Designing a nanobody against ribosomal protein eS24

The target is the small ribosomal subunit protein eS24 from Sulfolobaceae.

Target sequence: MSQAQQIKVSDKAEALVENLKENKVIGRKEIKIKVYHIGSPTPSRADIRKAISSFIGAKEDLVVIRKINTGYGAGISEATIHVYSEKDVLSKFEPAHLVNRGNKAKTQGEASG

Starting nanobody, numbered sequentially along the chain: EVKLVESGGGLVQPGGSLRLSCAASGFNIRFATMAWYRQTPGKQRDLVADINTYGNTNYGDSVKGRFTISRDNTKNTVYLQMNSLKPEDTAVYYCTADGIGLATPDGTGKSWGQGTQVTVSS

In silico complex, binder last:
Amino acid sequence: MSQAQQIKVSDKAEALVENLKENKVIGRKEIKIKVYHIGSPTPSRADIRKAISSFIGAKEDLVVIRKINTGYGAGISEATIHVYSEKDVLSKFEPAHLVNRGNKAKTQGEASG
Amino acid sequence: EVKLVESGGGLVQPGGSLRLSCAASGFNIRFATMAWYRQTPGKQRDLVADINTYGNTNYGDSVKGRFTISRDNTKNTVYLQMNSLKPEDTAVYYCTADGIGLATPDGTGKSWGQGTQVTVSS
Repeated sequence: MSQAQQIKVSDKAEALVENLKENKVIGRKEIKIKVYHIGSPTPSRADIRKAISSFIGAKEDLVVIRKINTGYGAGISEATIHVYSEKDVLSKFEPAHLVNRGNKAKTQGEASG
Repeated sequence: EVKLVESGGGLVQPGGSLRLSCAASGFNIRFATMAWYRQTPGKQRDLVADINTYGNTNYGDSVKGRFTISRDNTKNTVYLQMNSLKPEDTAVYYCTADGIGLATPDGTGKSWGQGTQVTVSS
């Protein structure tokens, strides 16, 4: 497993990029990652957004977590991520509830940390 | 922060070879189109070579067959192997990164290194 391709999401969770697609016409990068968090809860949208933004060198406010699906064994999740060139483009293509969801930092009641 | 640092330039005789390196930090080169440009005094910067996020390469006509762009994702470094150098290859060579959403100081998503001088002369 290449260390250059591994993303540390938290102390107990790491991710690998499975797919990268670019739509240069609108200025959007589409990324699918698999998050391994065996024995731990699914990482928050905020944690994933922060980790992927740091890893790819993107401004965090240009990154939207479209969805997180927890798969086999509840310790492996898939996240679909969009990265935009500009905030105006992001606002045009992303529903407000997904943008606000990442900004509000809501979790299962009080934050675990 | 996104940073590109070129190295490997120098003085070389015609017909010689040099390998330029571009060390990247603050992002992973896998997520950007990486390129080499060159500039002589009083002229515009010319594309020498690029390599996109899918690994596809493109070259300027004057360097095809002599120059090779490559990258090493594990070292986060891009290379330009320059063979059969000619006096007209004399220029400052710049490494660039261009990526959707890349956090560059000017907000454009495009970043430039400081450049490295290549001089081809007897």

Every structure and every verdict on binding here comes from computation, and none from experiment.

The first mutant is T53->I, in the binder's CDR2. Under this mutation, interaction with the target is predicted to be favoured. T53 hydrogen bonds to the target's E22 and rests against it. Isoleucine gives up that bond but lies along three target strand residues, L20, K21 and E22, while the binder's N28 gains a hydrogen bond to target Q5. Lysine and glutamate have nonpolar stems beneath their charged tips, so this stretch can plausibly reward a hydrophobic partner. The mutant becomes the template, the design on which further mutations are made.

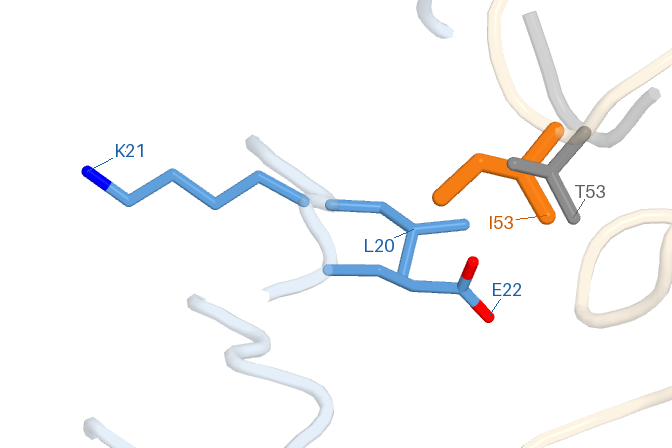
T53->I beside target L20, K21 and E22, with the old side chain gray, the new one orange and the target's residues blue. Dashes in these pictures mark polar contacts in a single prediction; the text goes by what most predictions agree on, which may be fewer bonds.

The CDR3 mutant I100->F, set against the template, is a weaker binder in the prediction. I100 nestles among the target's E22, K24, G27, R28, K29, Y84 and S85, and phenylalanine lets go of K29 and Y84. The binder's G101 gains a backbone hydrogen bond with target Y84, but its N28 loses the bond to Q5. A flat ring seems to fit this site less well than a compact, branched side chain.

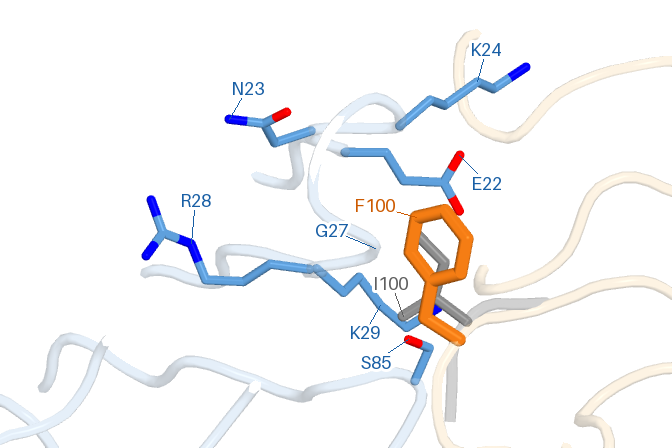
I100->F among target E22, K24, G27, R28, K29 and S85.

According to the structural model, I100->D greatly decreases binding to the target. The mutant cannot be placed with confidence, so there are no new contacts to read. Aspartate might look like a partner for the target's K24, R28 and K29, but it removes a hydrophobic surface and brings a charge near target E22. Burying that charge probably costs more than the basic neighbours repay.

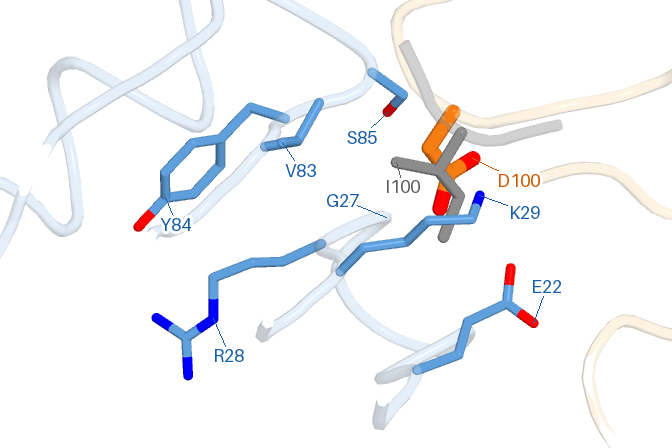
I100->D with target E22, G27, R28, K29, Y84 and S85.

With I53->Y, the modelled binder appears to hold the target much less tightly. Of the target residues under I53, tyrosine keeps L20 and loses K21 and E22. The binder's Y54 moves its hydrogen bond from the backbone of target E22 to that of L20, and the bond from binder N28 to target Q5 disappears. The large ring likely shifts CDR2 along the strand.

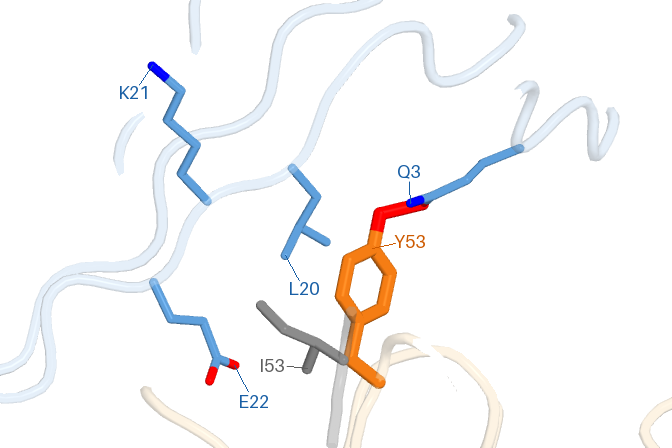
I53->Y near target Q3, L20, K21 and E22.

In silico, the affinity of the I53->L mutant declines relative to the template. Leucine still meets the target's L20 and E22 but misses K21. The two side chains are isomers, with isoleucine branching closer to the backbone, so the result suggests that shape matters here as well as hydrophobicity.

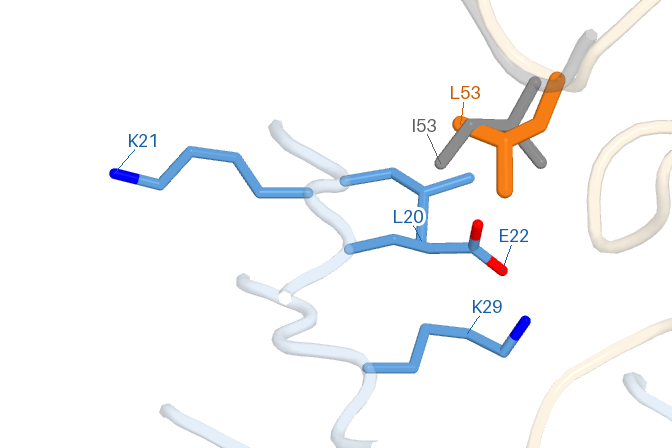
I53->L alongside target L20, K21, E22 and K29.

Under N28->R, in CDR1, interaction with the target is expected to be strongly disfavoured. In the template, N28 hydrogen bonds to target Q5 and leans on F55, in a target helix. With arginine, no reliable arrangement of the complex emerges. A long, charged side chain may be hard to settle beside F55, though there are no contacts to confirm this.

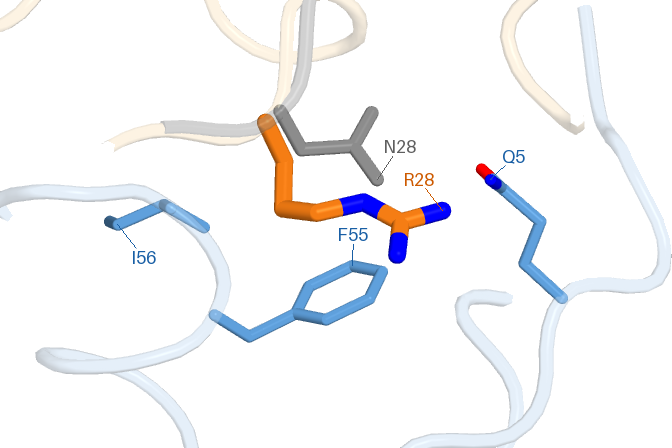
N28->R laid onto the template's pose, with target Q5, F55 and I56.

The I100->P mutant is computed to be a far weaker binder than the template. The broad contact of I100 with the target gives way to an uncertain placement. Proline restricts the backbone and has little outward reach, so it may both bend CDR3 and leave the isoleucine's site underfilled.

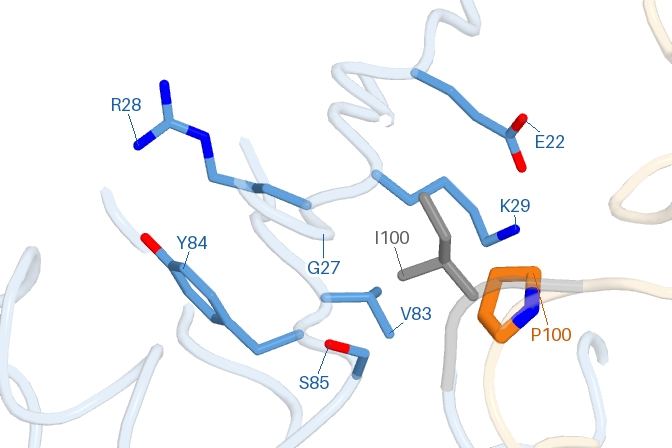
I100->P overlaid on the template's pose, among target E22, R28, K29, Y84 and S85.

In the structural model, N28->W leaves binding to the target about unchanged. Tryptophan loses the hydrogen bond to target Q5 but lies against Q5, I7 and F55, and its backbone bonds with that of F55. Gains and losses appear to cancel, and bulk alone is evidently not what counts against arginine here. The template keeps N28.

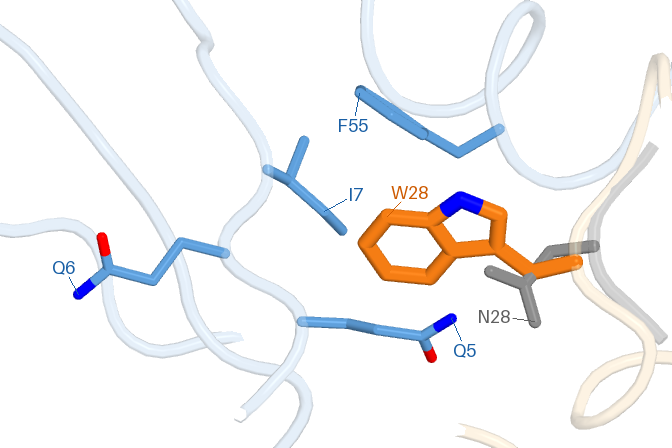
N28->W next to target Q5, Q6, I7 and F55.

With F27->Y, the binder is predicted to grip the target far less tightly. F27, in CDR1, only grazes the target's F55, I56 and G57, yet an added hydroxyl leaves the complex without a dependable pose. Such light contacts do not explain the loss. One possibility is that the ring supports the shape of CDR1 from a place that cannot take a polar group.

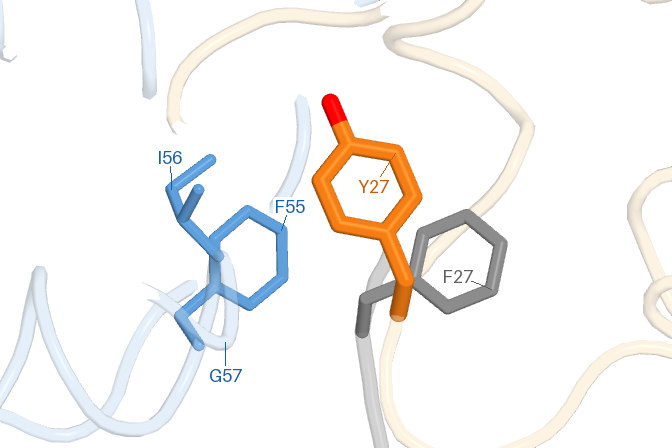
F27->Y beside target F55, I56 and G57.

For I53->F, computed affinity falls far below that of the template. Where I53 covers target L20, K21 and E22, the mutant has no trustworthy placement. Phenylalanine and tyrosine both fare badly at this position, which points to the bulky ring as the difficulty, more than to tyrosine's hydroxyl.

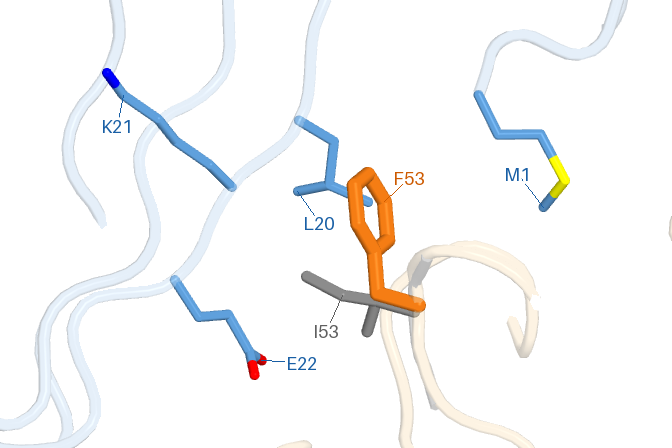
I53->F set onto the template's pose, near target M1, L20, K21 and E22.

Under the CDR3 mutation G101->W, the modelled interaction is heavily disfavoured. G101 sits lightly by the target's G57 to K59, L62 and V83 to S85. Tryptophan presses on target K29, I56, A58 and V83 and makes a backbone hydrogen bond with K59, but the binder's I100 loses touch with target E22 and Y84. The new contacts seem to come at the price of unseating a more valuable neighbour.

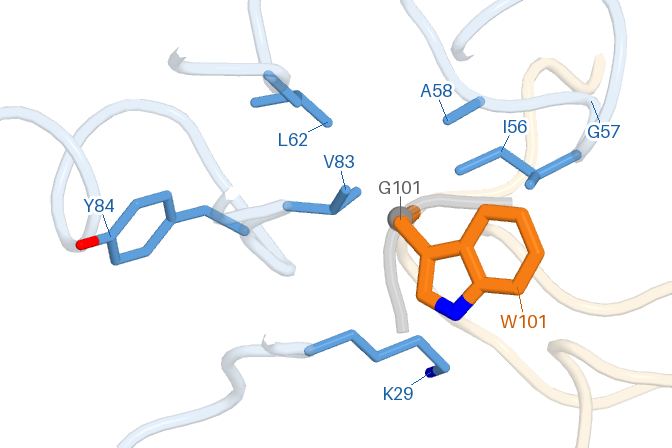
G101->W among target K29, I56, A58, V83 and Y84.

The binder's G55->K mutant, in CDR2, is a much weaker predicted binder than the template. This glycine has no consistent contact with the target, and the lysine version cannot be positioned reliably, so contacts offer no explanation. Glycine allows backbone angles that strain other residues, and the CDR2 turn may depend on that freedom.

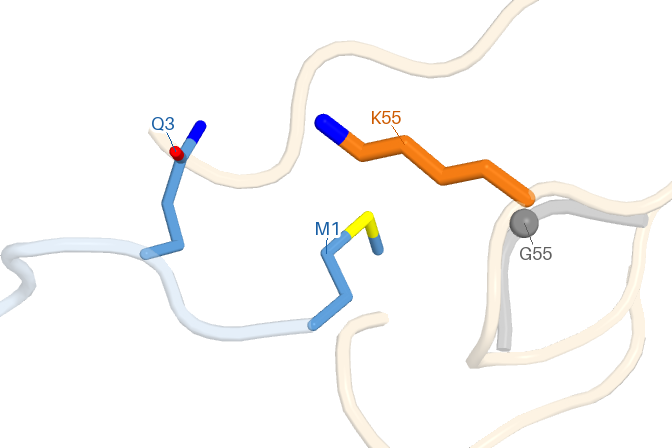
G55->K laid onto the template's pose, with target M1 and Q3.

According to the model, I100->Y decreases binding to the target. Tyrosine keeps target E22, K24, G27, R28 and S85 but loses K29 and Y84, just as phenylalanine does. The repeated pattern supports the idea that this site is shaped for isoleucine, with rings tolerated better than aspartate or proline.

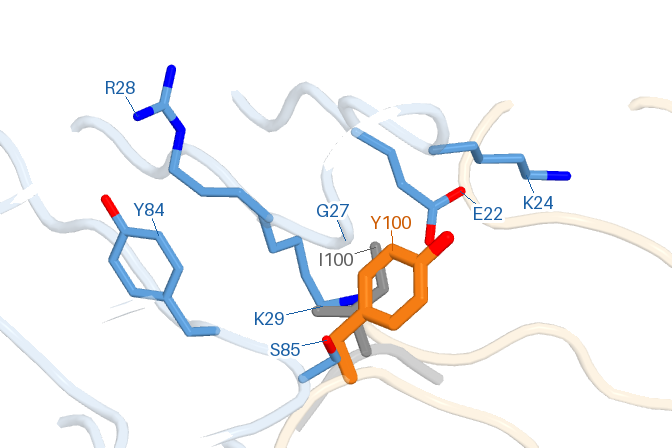
I100->Y with target E22, K24, G27, R28, K29, Y84 and S85.

With R30->F, in CDR1, the modelled binder appears to hold the target more tightly. R30 hydrogen bonds to target Q5 in the starting design, but in the template it merely brushes the target's V17 and L20. Phenylalanine settles against Q5. The gain may come from replacing an underused charge near nonpolar residues with a rigid, uncharged surface. This mutant, carrying T53->I + R30->F, becomes the template.

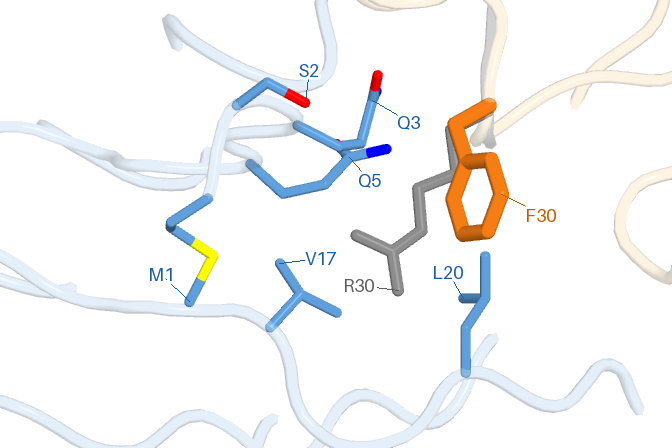
R30->F near target Q3, Q5, V17 and L20.

In silico, the affinity of F30->K drops sharply relative to the new template. F30 rests on target Q5, whereas lysine yields no credible pose. Arginine and lysine both trail phenylalanine, which suggests that a flexible, positive side chain is a poor match for this spot.

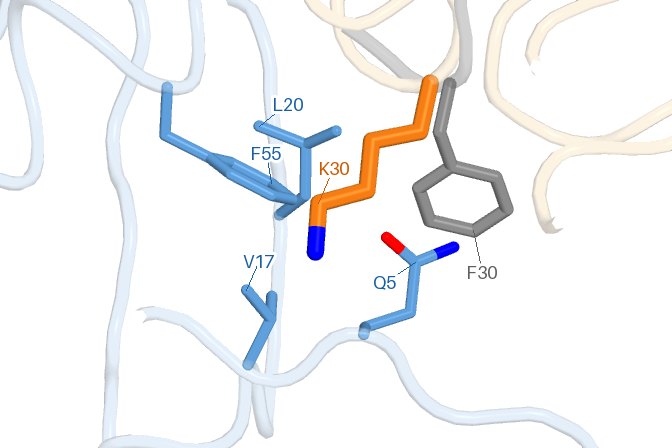
F30->K overlaid on the template's pose, with target Q5, V17, L20 and F55.

Under Y54->F, in CDR2, interaction with the target is predicted to be strongly disfavoured. Y54 lies against target K21 and hydrogen bonds to the backbone of E22. Phenylalanine does neither and only skims L20, while the binder's I53 also loses K21. Since the mutation removes only a hydroxyl, that group probably helps pin CDR2 to the strand.

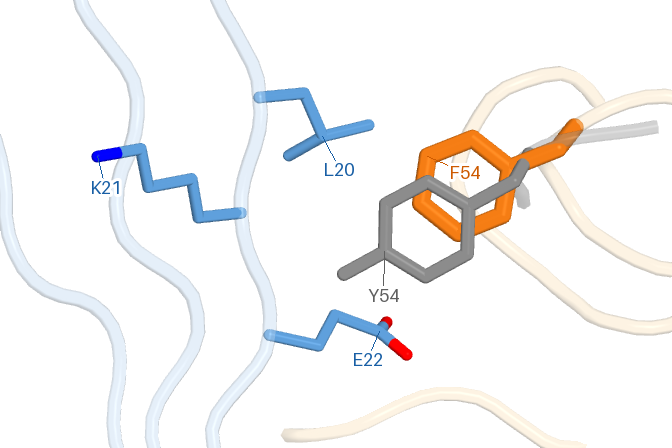
Y54->F beside target L20, K21 and E22.

The Y54->K mutant, set against the template, is computed to be a weaker binder. Lysine keeps neither tyrosine's contact with target K21 nor its bond to E22, and finds no lasting partner. The binder's I53 again loses K21, although its F30 picks up target V17. This fits an anchoring role for tyrosine, but the contacts do not clearly explain why lysine costs less than phenylalanine.

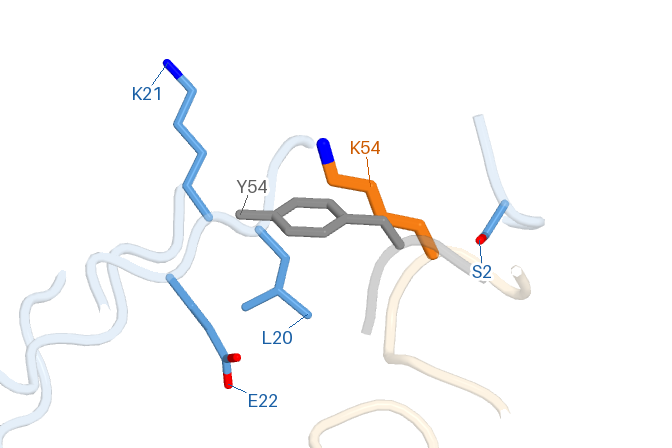
Y54->K near target S2, L20, K21 and E22.

The best design overall carries T53->I + R30->F. It is predicted to bind far better than the starting nanobody, and its interface is modelled with moderate confidence.

Final sequence: EVKLVESGGGLVQPGGSLRLSCAASGFNIFFATMAWYRQTPGKQRDLVADINIYGNTNYGDSVKGRFTISRDNTKNTVYLQMNSLKPEDTAVYYCTADGIGLATPDGTGKSWGQGTQVTVSS

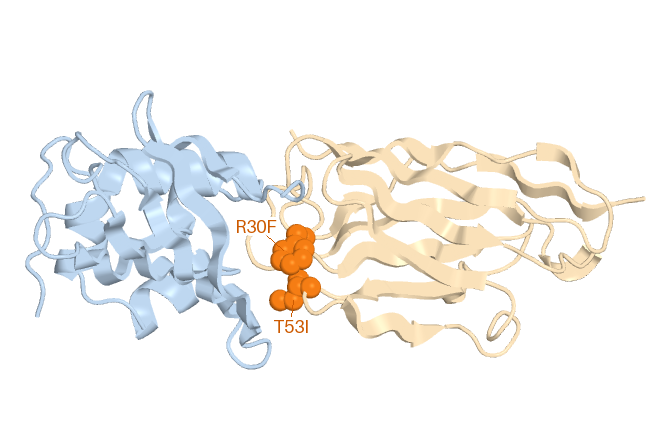
The final complex, with the target pale blue, the binder pale orange and the side chains from T53->I + R30->F as orange spheres.

Against this target, the predictions favour close-fitting, largely hydrophobic side chains supported by hydrogen bonds to the target's backbone. The target strand from L20 to E22 is best served by isoleucine at binder position 53 and tyrosine, with its hydroxyl, at 54. In CDR3, isoleucine is the preferred residue at 100, where it reaches target K29 and Y84 as the aromatic replacements do not. In CDR1, position 30 favours phenylalanine against target Q5, and position 28 accepts asparagine or tryptophan beside target F55. The binder's F31 covers the target's hydrophobic V17, L20, I31, F55 and I56, and its L102 and A103 lie along target G57 and A58, though no mutant tests these three positions.

The predictions argue against positive charge at binder positions 28, 30, 54 and 55, against rings or leucine at 53, and against rings, aspartate or proline at 100. They also favour keeping the binder's F27, G55 and G101, which touch the target little or not at all, yet where each replacement tried carries a large predicted cost.